Scientist: How does a nanobody grip a mostly helical surface where charged side chains sit beside greasy ones? That is the problem posed by this site on a bacterial DUF615 domain-containing protein.

The target sequence: MRDDHGPDDESRQPEELKKSKTMRKKEMLELQKLGERLIDLPASYLKKSGIPGELLEAVLAAKKISTFGARKRQRQYIGAIMREVDPDLIRRTLDEFGQTAMK

The starting nanobody: EVQLVESGGGLVQPGGSLRLSCAASDYTLSNTIFGWYRQAPGKGREFVAAIGSYGTTGYADSVKGRFTISRDNSKNTVYLQMNSLRAEDTAVYYCAAYDVEDLEFQYWGQGTQVTVSS

Modelled complex:
């Protein structure tokens, strides 16, 4: 889950904790957005993609939600799951779909 | 029913830019993909770009790096920013909308002409 680009490497005290929390919040928002993109993919593709089962089920459930508030809560739930998922797996899943299915 | 209206086509020199818009009527489809397709004279219709409700995008290899698809859900409008245009980009460009889970129902706009000529 890291890591592609680490946050600041140099701070070590309370300021480091504040910067780390800020970078962590931004990272969590980006992970949520990444996971939400899976909602745009067909269920049949997702089932074959090898993404973790808890994420798969959360994404499939999100596809069926029609009300704004429930959808927002499900998107936040997807974001929480993404904290435990390798984001490079998800990026590859999205990239492979775009290269083969949109033609 | 969904209705799509394209605009923004025109005549442009090679290397130039154009921005296409597609205004969509209200949708009730749960997982709608918007796409741009194009058809040059004497050729079949080909995929250009697509965008999903959550921002997942796809592009044809011939336009990657030059074209950018985006959407503004508050206006029900999809955009295609076309940069570094070439003569081979000349075509009628069509906006399309479909549910990614049920590809039997697709909605198409009327098309807008893009001509790249020196």
């Amino acid at each position: 889950m890291r890591d592609d680009h680490g946050p600041d490497d140099e701070s070590r005290q309370p300021e480091e904790l504040k910067k780390s929390k800020t970078m962590r919040k931004k990272e969590m928002l980006e992970l949520q957005k990444l996971g939400e993109r899976l909602i745009d993919l067909p269920a049949s593709y997702l089932k074959k993609s090898g993404i973790p089962g808890e994420l798969l089920e959360a994404v499939l459930a999100a596809k069926k939600i029609s009300t704004f508030g429930a959808r927002k809560r499900q998107r936040q739930y997807i974001g929480a799951i993404m904290r435990e998922v390798d984001p490079d797996l998800i990026r590859r899943t999205l990239d492979e779909f775009g290269q083969t299915a949109m033609k | 029913e969904v209705q799509l209206v394209e605009s923004g086509g025109g005549l442009v020199q090679p290397g130039g830019s154009l921005r296409l818009s597609c205004a969509a009527s209200d949708y009730t489809l749960s997982n709608t993909i918007f796409g741009w397709y194009r058809q040059a004279p004497g050729k079949g219709r080909e995929f250009v770009a697509a965008i999903g409700s959550y921002g997942t995008t796809g592009y044809a290899d011939s336009v990657k790096g030059r074209f950018t698809i985006s959407r503004d859900n508050s206006k029900n409008t999809v955009y295609l920013q076309m940069n570094s245009l070439r003569a081979e980009d000349t075509a009628v460009y069509y906006c399309a909308a479909y549910d990614v889970e049920d590809l039997e129902f697709q909605y198409w706009g009327q098309g807008t002409q893009v001509t790249v000529s020196s």

Colleague: It has to cover the nonpolar patches without stranding the charges. Every structure and outcome here is computed, and none is measured. Numbering runs sequentially along each chain, without an antibody scheme. Mutations are always in the nanobody, and each mutant is compared with the reference, the best design so far.

Scientist: Does glutamine in place of Tyr54, with isoleucine in place of Thr56, make a stronger binder?

Colleague: No, it is predicted to be far weaker. In the reference, these CDR2 residues both contact target Asp40. Tyr54 also lies against target Glu36, Ile39 and Arg75, while Thr56 hydrogen-bonds to Asp40 and the Arg37 backbone. The mutant gives up a ring and a hydrogen-bonding side chain, and finds no reliable pose.

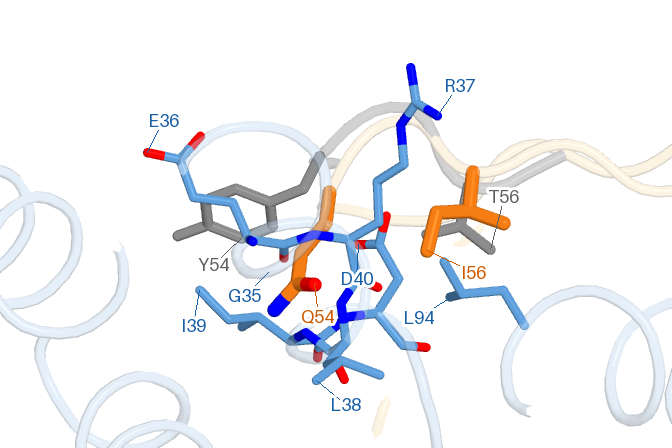
Gln54 and Ile56 overlaid on the earlier pose near target Arg37, Ile39 and Asp40, with old side chains gray, new ones orange and target residues blue. The close-ups each come from a single predicted structure, whose polar contacts are dashed; the text goes by what most predictions agree on, which may be fewer bonds.

Scientist: I only have budget for mutants that improve binding. Does leucine in place of Tyr54, with phenylalanine in place of Tyr98, qualify?

Colleague: It doesn't; predicted binding drops sharply. Tyr98, in CDR3, rests on target Met102, which phenylalanine could plausibly do too. Leucine cannot offer Tyr54's flat face, so I suspect it, but the mutant's placement is too uncertain to tell.

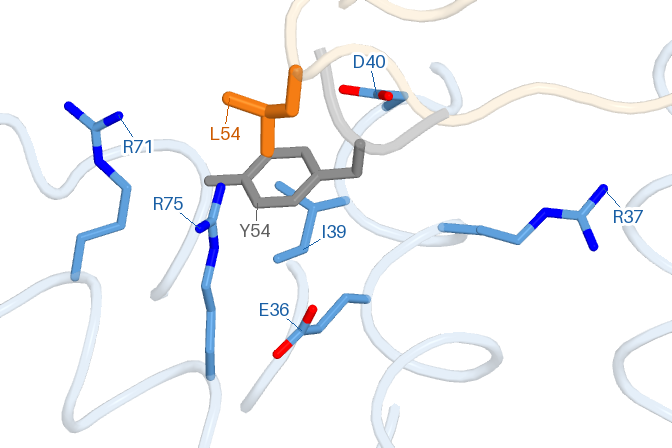
Leucine in place of Tyr54, near target Ile39, Asp40 and Arg75.

Scientist: Say what valine in place of Asn31, with tyrosine in place of Thr56, does to the interaction.

Colleague: It tightens it greatly in the prediction, and this becomes the reference. Tyr56 gives up threonine's contacts with target Arg37 but reaches Leu41, Leu94 and Phe97 and hydrogen-bonds to the Gly98 backbone. Tyr54 trades target Glu36 for Arg71. Position 31, in CDR1, hardly participates before or after, so covering that nonpolar patch is the likelier cause.

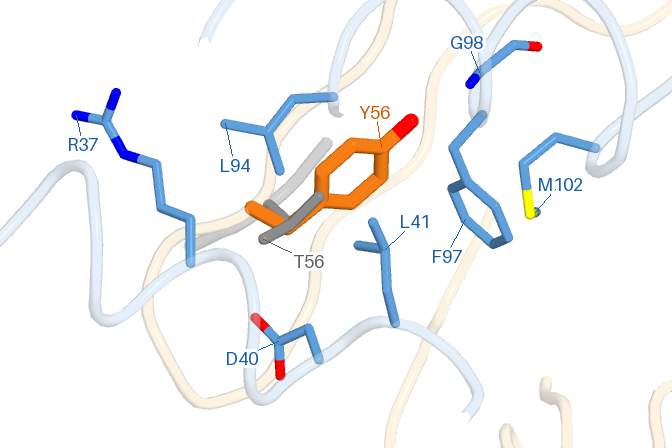
Tyrosine in place of Thr56, near target Leu41, Leu94, Phe97 and Gly98.

Scientist: What affinity change is expected from tyrosine in place of Gly52 and histidine in place of Tyr54?

Colleague: A large predicted decrease, with no dependable pose. Gly52 only brushes target Asp40, but a ring there may crowd the loop. Histidine is smaller and more polar than Tyr54, which now also hydrogen-bonds to target Arg71. Either could be responsible.

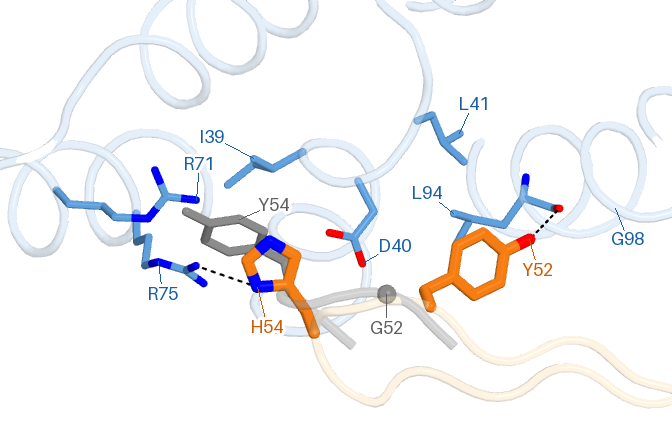
Tyr52 and His54, near target Asp40, Arg71 and Arg75.

Scientist: Is the mutant with leucine in place of Tyr54 and phenylalanine in place of Tyr56 a stronger binder?

Colleague: No, it is modelled as far weaker and cannot be placed with confidence. Phenylalanine keeps the ring at 56 but lacks the hydroxyl to reach the target's Gly98 backbone, while leucine again removes the ring at 54.

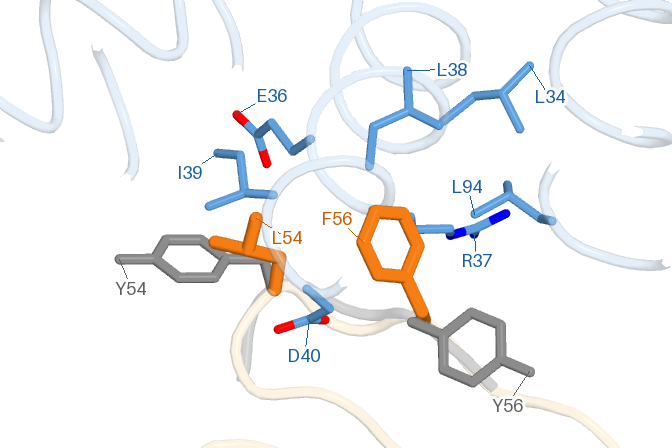
Leu54 and Phe56 overlaid on the earlier pose, near target Ile39, Asp40 and Leu94.

Scientist: Does tryptophan in place of Tyr56, with arginine in place of Tyr98, earn a share of my budget?

Colleague: It does; predicted binding goes up, making this the reference. Trp56 keeps tyrosine's packing, extends it to target Gly98 and Met102, and hydrogen-bonds to the Leu94 backbone instead of Gly98's. Arg98 merely grazes Met102, where Tyr98 packed, and nanobody Phe47 and Ala50 each lose a contact. The broader indole probably outweighs those losses, though neither mutation appears alone.

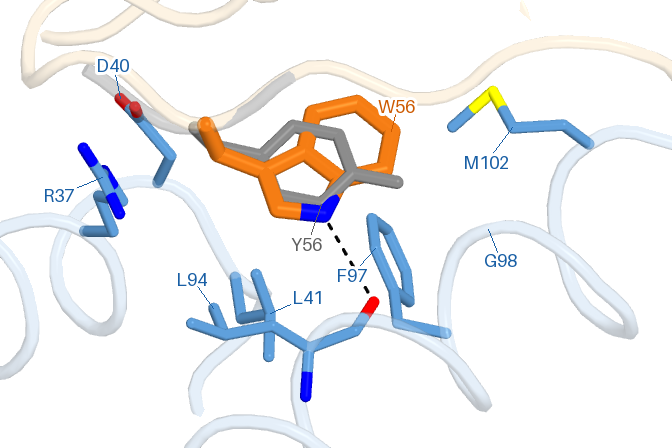
Tryptophan in place of Tyr56, near target Leu94, Phe97 and Met102.

Scientist: What do tryptophan in place of Val31 and phenylalanine in place of Glu101 do to the interaction?

Colleague: They loosen it severely in the model. Glu101, in CDR3, forms a salt bridge with target Lys63 and a hydrogen bond to the Ala43 backbone. Phenylalanine can make neither and just leans on the lysine, while Trp31 scarcely reaches target Arg71. Losing the polar pairing seems the main cost.

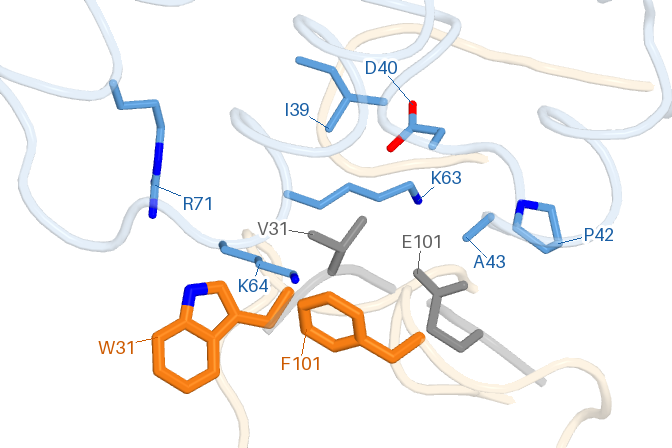
Trp31 and Phe101, near target Ala43, Lys63 and Arg71.

Scientist: How should affinity change with asparagine in place of Val31 and leucine in place of Phe105?

Colleague: An increase is predicted, so both carry forward, restoring the original Asn31. Neither new residue holds a steady contact, although Phe105, in CDR3, lay on target Met102. Elsewhere, nanobody Phe47 regains target Lys103, Trp56 adds target Arg37, and framework Lys64 forms a salt bridge with target Asp95. The benefit looks indirect, and the contacts don't reveal which mutation brings it.

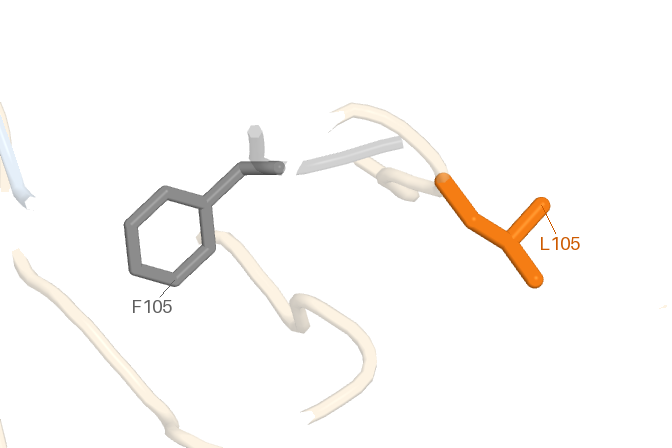
Leucine in place of Phe105, with the old binder overlaid on the new pose and no target residue near enough to draw.

Scientist: Does leucine in place of Tyr54, with lysine in place of Arg98, bind more strongly?

Colleague: No, far more weakly by prediction, with no trustworthy pose. In this reference, Arg98 hydrogen-bonds to the target's Met102 backbone. Lysine keeps the charge but may miss that bond, and Tyr54's packing on target Ile39, Arg71 and Arg75 is at stake too.

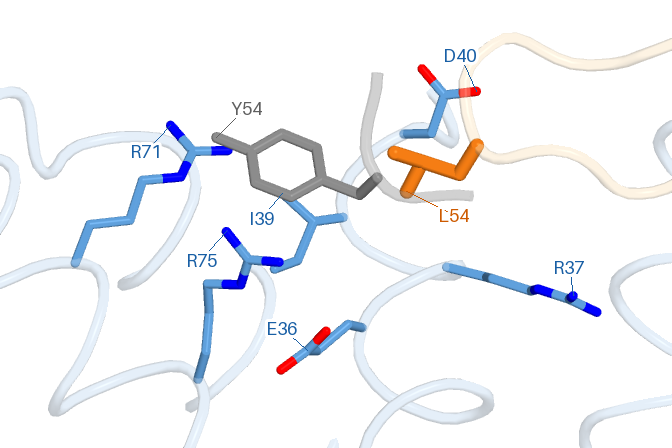
Leucine in place of Tyr54, beside target Ile39, Arg71 and Arg75.

Scientist: Would glycine in place of Tyr54, with isoleucine in place of Gly55, qualify for funding?

Colleague: It wouldn't; computed binding falls steeply, and no clear pose emerges. Gly55's backbone hydrogen-bonds to target Arg37 and Asp40. Branched isoleucine may distort that turn, while glycine at 54 leaves no side chain to pack.

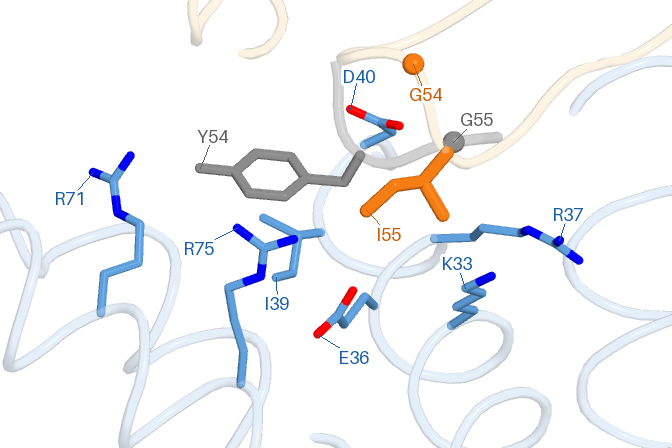
Gly54 and Ile55 overlaid on the earlier pose, near target Arg37, Asp40 and Arg75.

Scientist: Say what leucine in place of Tyr54 and serine in place of Trp56 do.

Colleague: They greatly loosen the predicted interaction, leaving the pose unresolved. Both CDR2 rings go at once, and serine is presumably much too small to span target Leu41, Leu94, Phe97 and Met102 as tryptophan does.

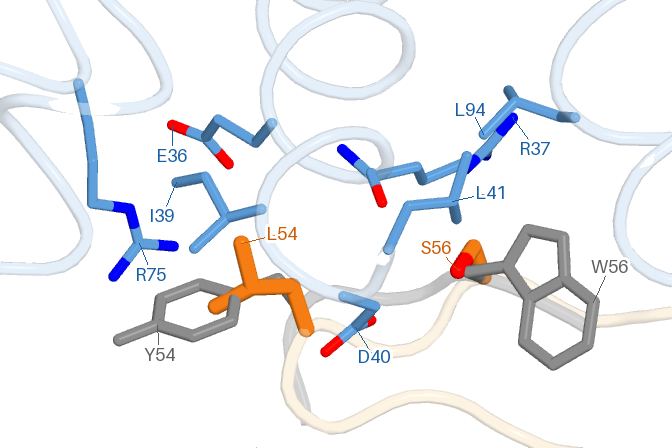
Leu54 and Ser56 overlaid on the earlier pose, near target Ile39, Leu41 and Leu94.

Scientist: What is expected for affinity with asparagine in place of Tyr54, again with serine in place of Trp56?

Colleague: A large decrease in the model, again without a credible pose. Small polar side chains could hydrogen-bond around target Asp40, but apparently cannot replace the surface that the rings bury.

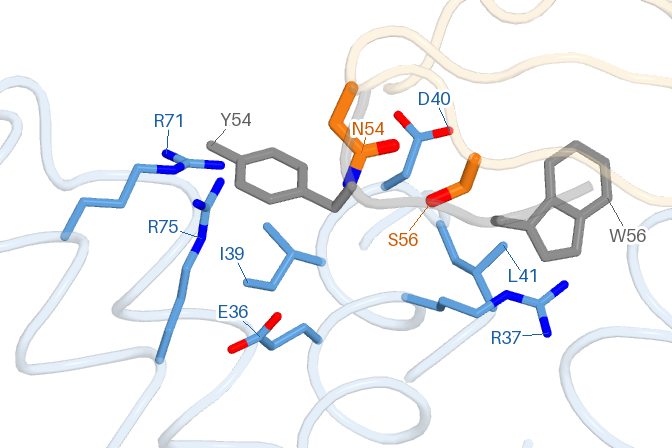
Asn54 and Ser56, near target Ile39, Asp40 and Leu41.

Scientist: Is the nanobody stronger with lysine in place of Ala50 and aspartate in place of Tyr59?

Colleague: No, it is predicted to be much weaker. Both lie in CDR2, where Ala50 skims target Met102 and Tyr59's backbone hydrogen-bonds to target Gln99. Neither new charge finds a steady partner. The pose shifts, taking nanobody Ile33 off target Phe97 and Met102 and breaking nanobody Tyr37's bond to the Met102 backbone. A long, charged residue may fit poorly beside that methionine.

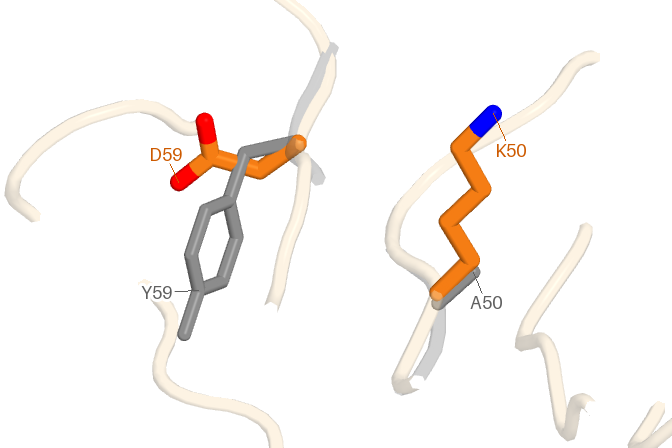
Lys50 and Asp59, with the old binder overlaid on the new pose and no target residue near enough to draw.

Scientist: Does phenylalanine in place of Tyr54, with tryptophan in place of Tyr59, qualify for my budget?

Colleague: It doesn't; predicted binding is about flat. Phe54 keeps the packing on target Ile39, Asp40, Arg71 and Arg75, losing only the hydrogen bond to Arg71. Trp59 drops the bond to target Gln99, while nanobody Val100 gains target Leu41. I infer that the ring at 54 matters more than its hydroxyl.

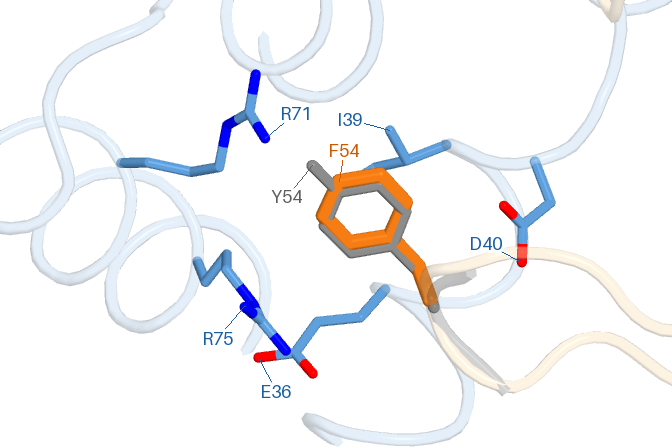
Phenylalanine in place of Tyr54, near target Ile39, Arg71 and Arg75.

Scientist: What happens to the interaction with arginine in place of Tyr54 and methionine in place of Glu101?

Colleague: It loosens drastically in the prediction, and no pose is convincing. Arginine brings positive charge toward target Arg71 and Arg75, probably inviting repulsion, and neutral methionine cannot form the salt bridge with target Lys63.

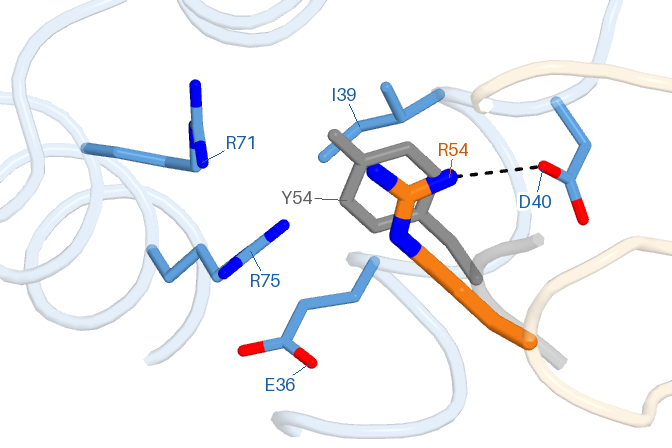
Arginine in place of Tyr54, near target Asp40, Arg71 and Arg75.

Scientist: What affinity change should I expect from tryptophan in place of Ile33 and leucine in place of Tyr59?

Colleague: A predicted decrease. Trp33, in CDR1, keeps isoleucine's contacts with target Phe97 and Met102, adding Pro42 and a hydrogen bond to the Asp40 backbone. But Leu59 loses target Gln99, Trp56 loses target Arg37, and the polar links from nanobody Lys64 and Arg98 disappear. The added bulk may gain locally while unsettling the wider fit.

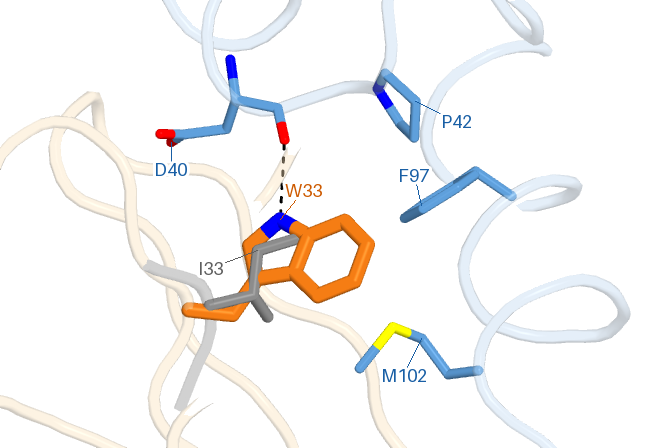
Tryptophan in place of Ile33, near target Pro42, Phe97 and Met102.

Scientist: Do lysine in place of Ser53 and threonine in place of Val100 make a stronger binder?

Colleague: No, it is predicted to be about equivalent. Lys53 keeps serine's backbone hydrogen bond to target Asp40 but sits near the like-charged Arg71. Thr100, in CDR3, packs on Asp40, which valine only brushed, and nanobody Gly55 loses its bond to target Arg37. Small gains and losses may cancel.

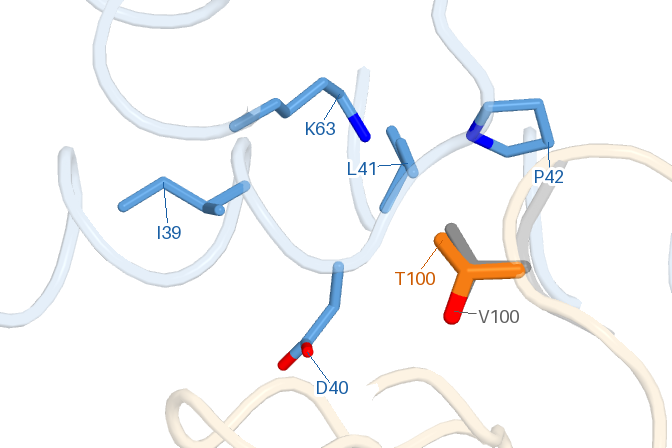
Threonine in place of Val100, near target Asp40, Leu41 and Pro42.

Scientist: Is leucine in place of Tyr54, with serine in place of Arg98, worth my budget?

Colleague: It isn't; modelled binding goes far down. Leu54 touches target Glu36 and Ile39 and keeps its backbone bond to Asp40, but leaves Arg71 and Arg75. Ser98, Ile33 and Tyr37 of the nanobody all lose target Met102, and the salt bridge to target Asp95 goes. New contacts from nanobody Ser53 and Val100 evidently don't compensate.

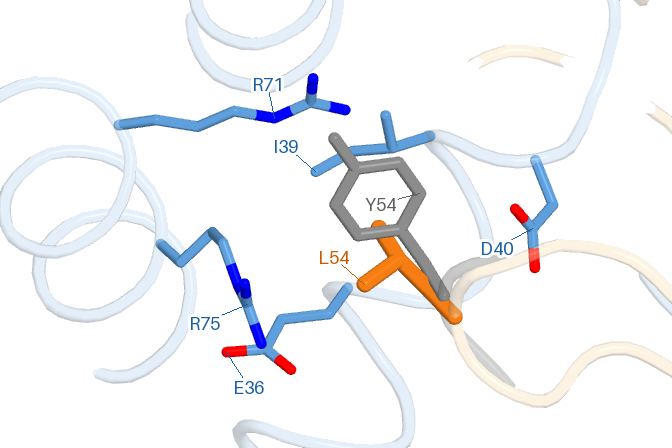
Leucine in place of Tyr54, with target Glu36, Ile39, Arg71 and Arg75.

Scientist: Which design comes out best overall?

Colleague: The one with tryptophan in place of Thr56, arginine in place of Tyr98 and leucine in place of Phe105. It is predicted to bind far better than the start, with a confidently modelled interface.

Its sequence: EVQLVESGGGLVQPGGSLRLSCAASDYTLSNTIFGWYRQAPGKGREFVAAIGSYGWTGYADSVKGRFTISRDNSKNTVYLQMNSLRAEDTAVYYCAARDVEDLELQYWGQGTQVTVSS

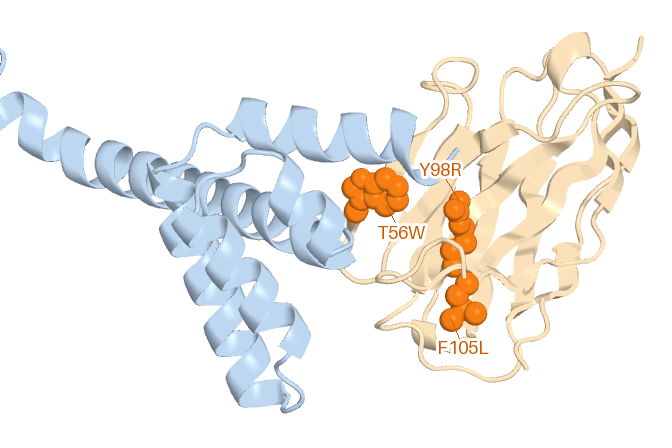
The whole final complex, with the target pale blue, the nanobody pale orange and side chains that differ from the start as orange spheres.

Scientist: So what does this target want from a binder?

Colleague: The predictions favor a CDR2 whose backbone, from 53 to 56, hydrogen-bonds to target Asp40, and which presents two aromatic rings. Position 54 suits tyrosine or phenylalanine, lying against target Ile39, Arg71 and Arg75. Position 56 suits a large ring with a hydrogen-bond donor, preferably tryptophan, covering target Leu41, Leu94 and Phe97.

They also favor surrounding target Met102 with the nanobody's nonpolar Ile33, Phe47 and Leu103, while its Tyr37 and Arg98 bind the methionine's backbone. Nanobody Glu101 and Lys64 supply opposite charges for target Lys63 and Asp95.

They argue against other side chains tried at 54, a small one at 56, bulk at 33, 52 or 55, new charges at 50 and 59, and losing the acid at 101. All the mutations come in pairs, so each single-position preference remains an inference.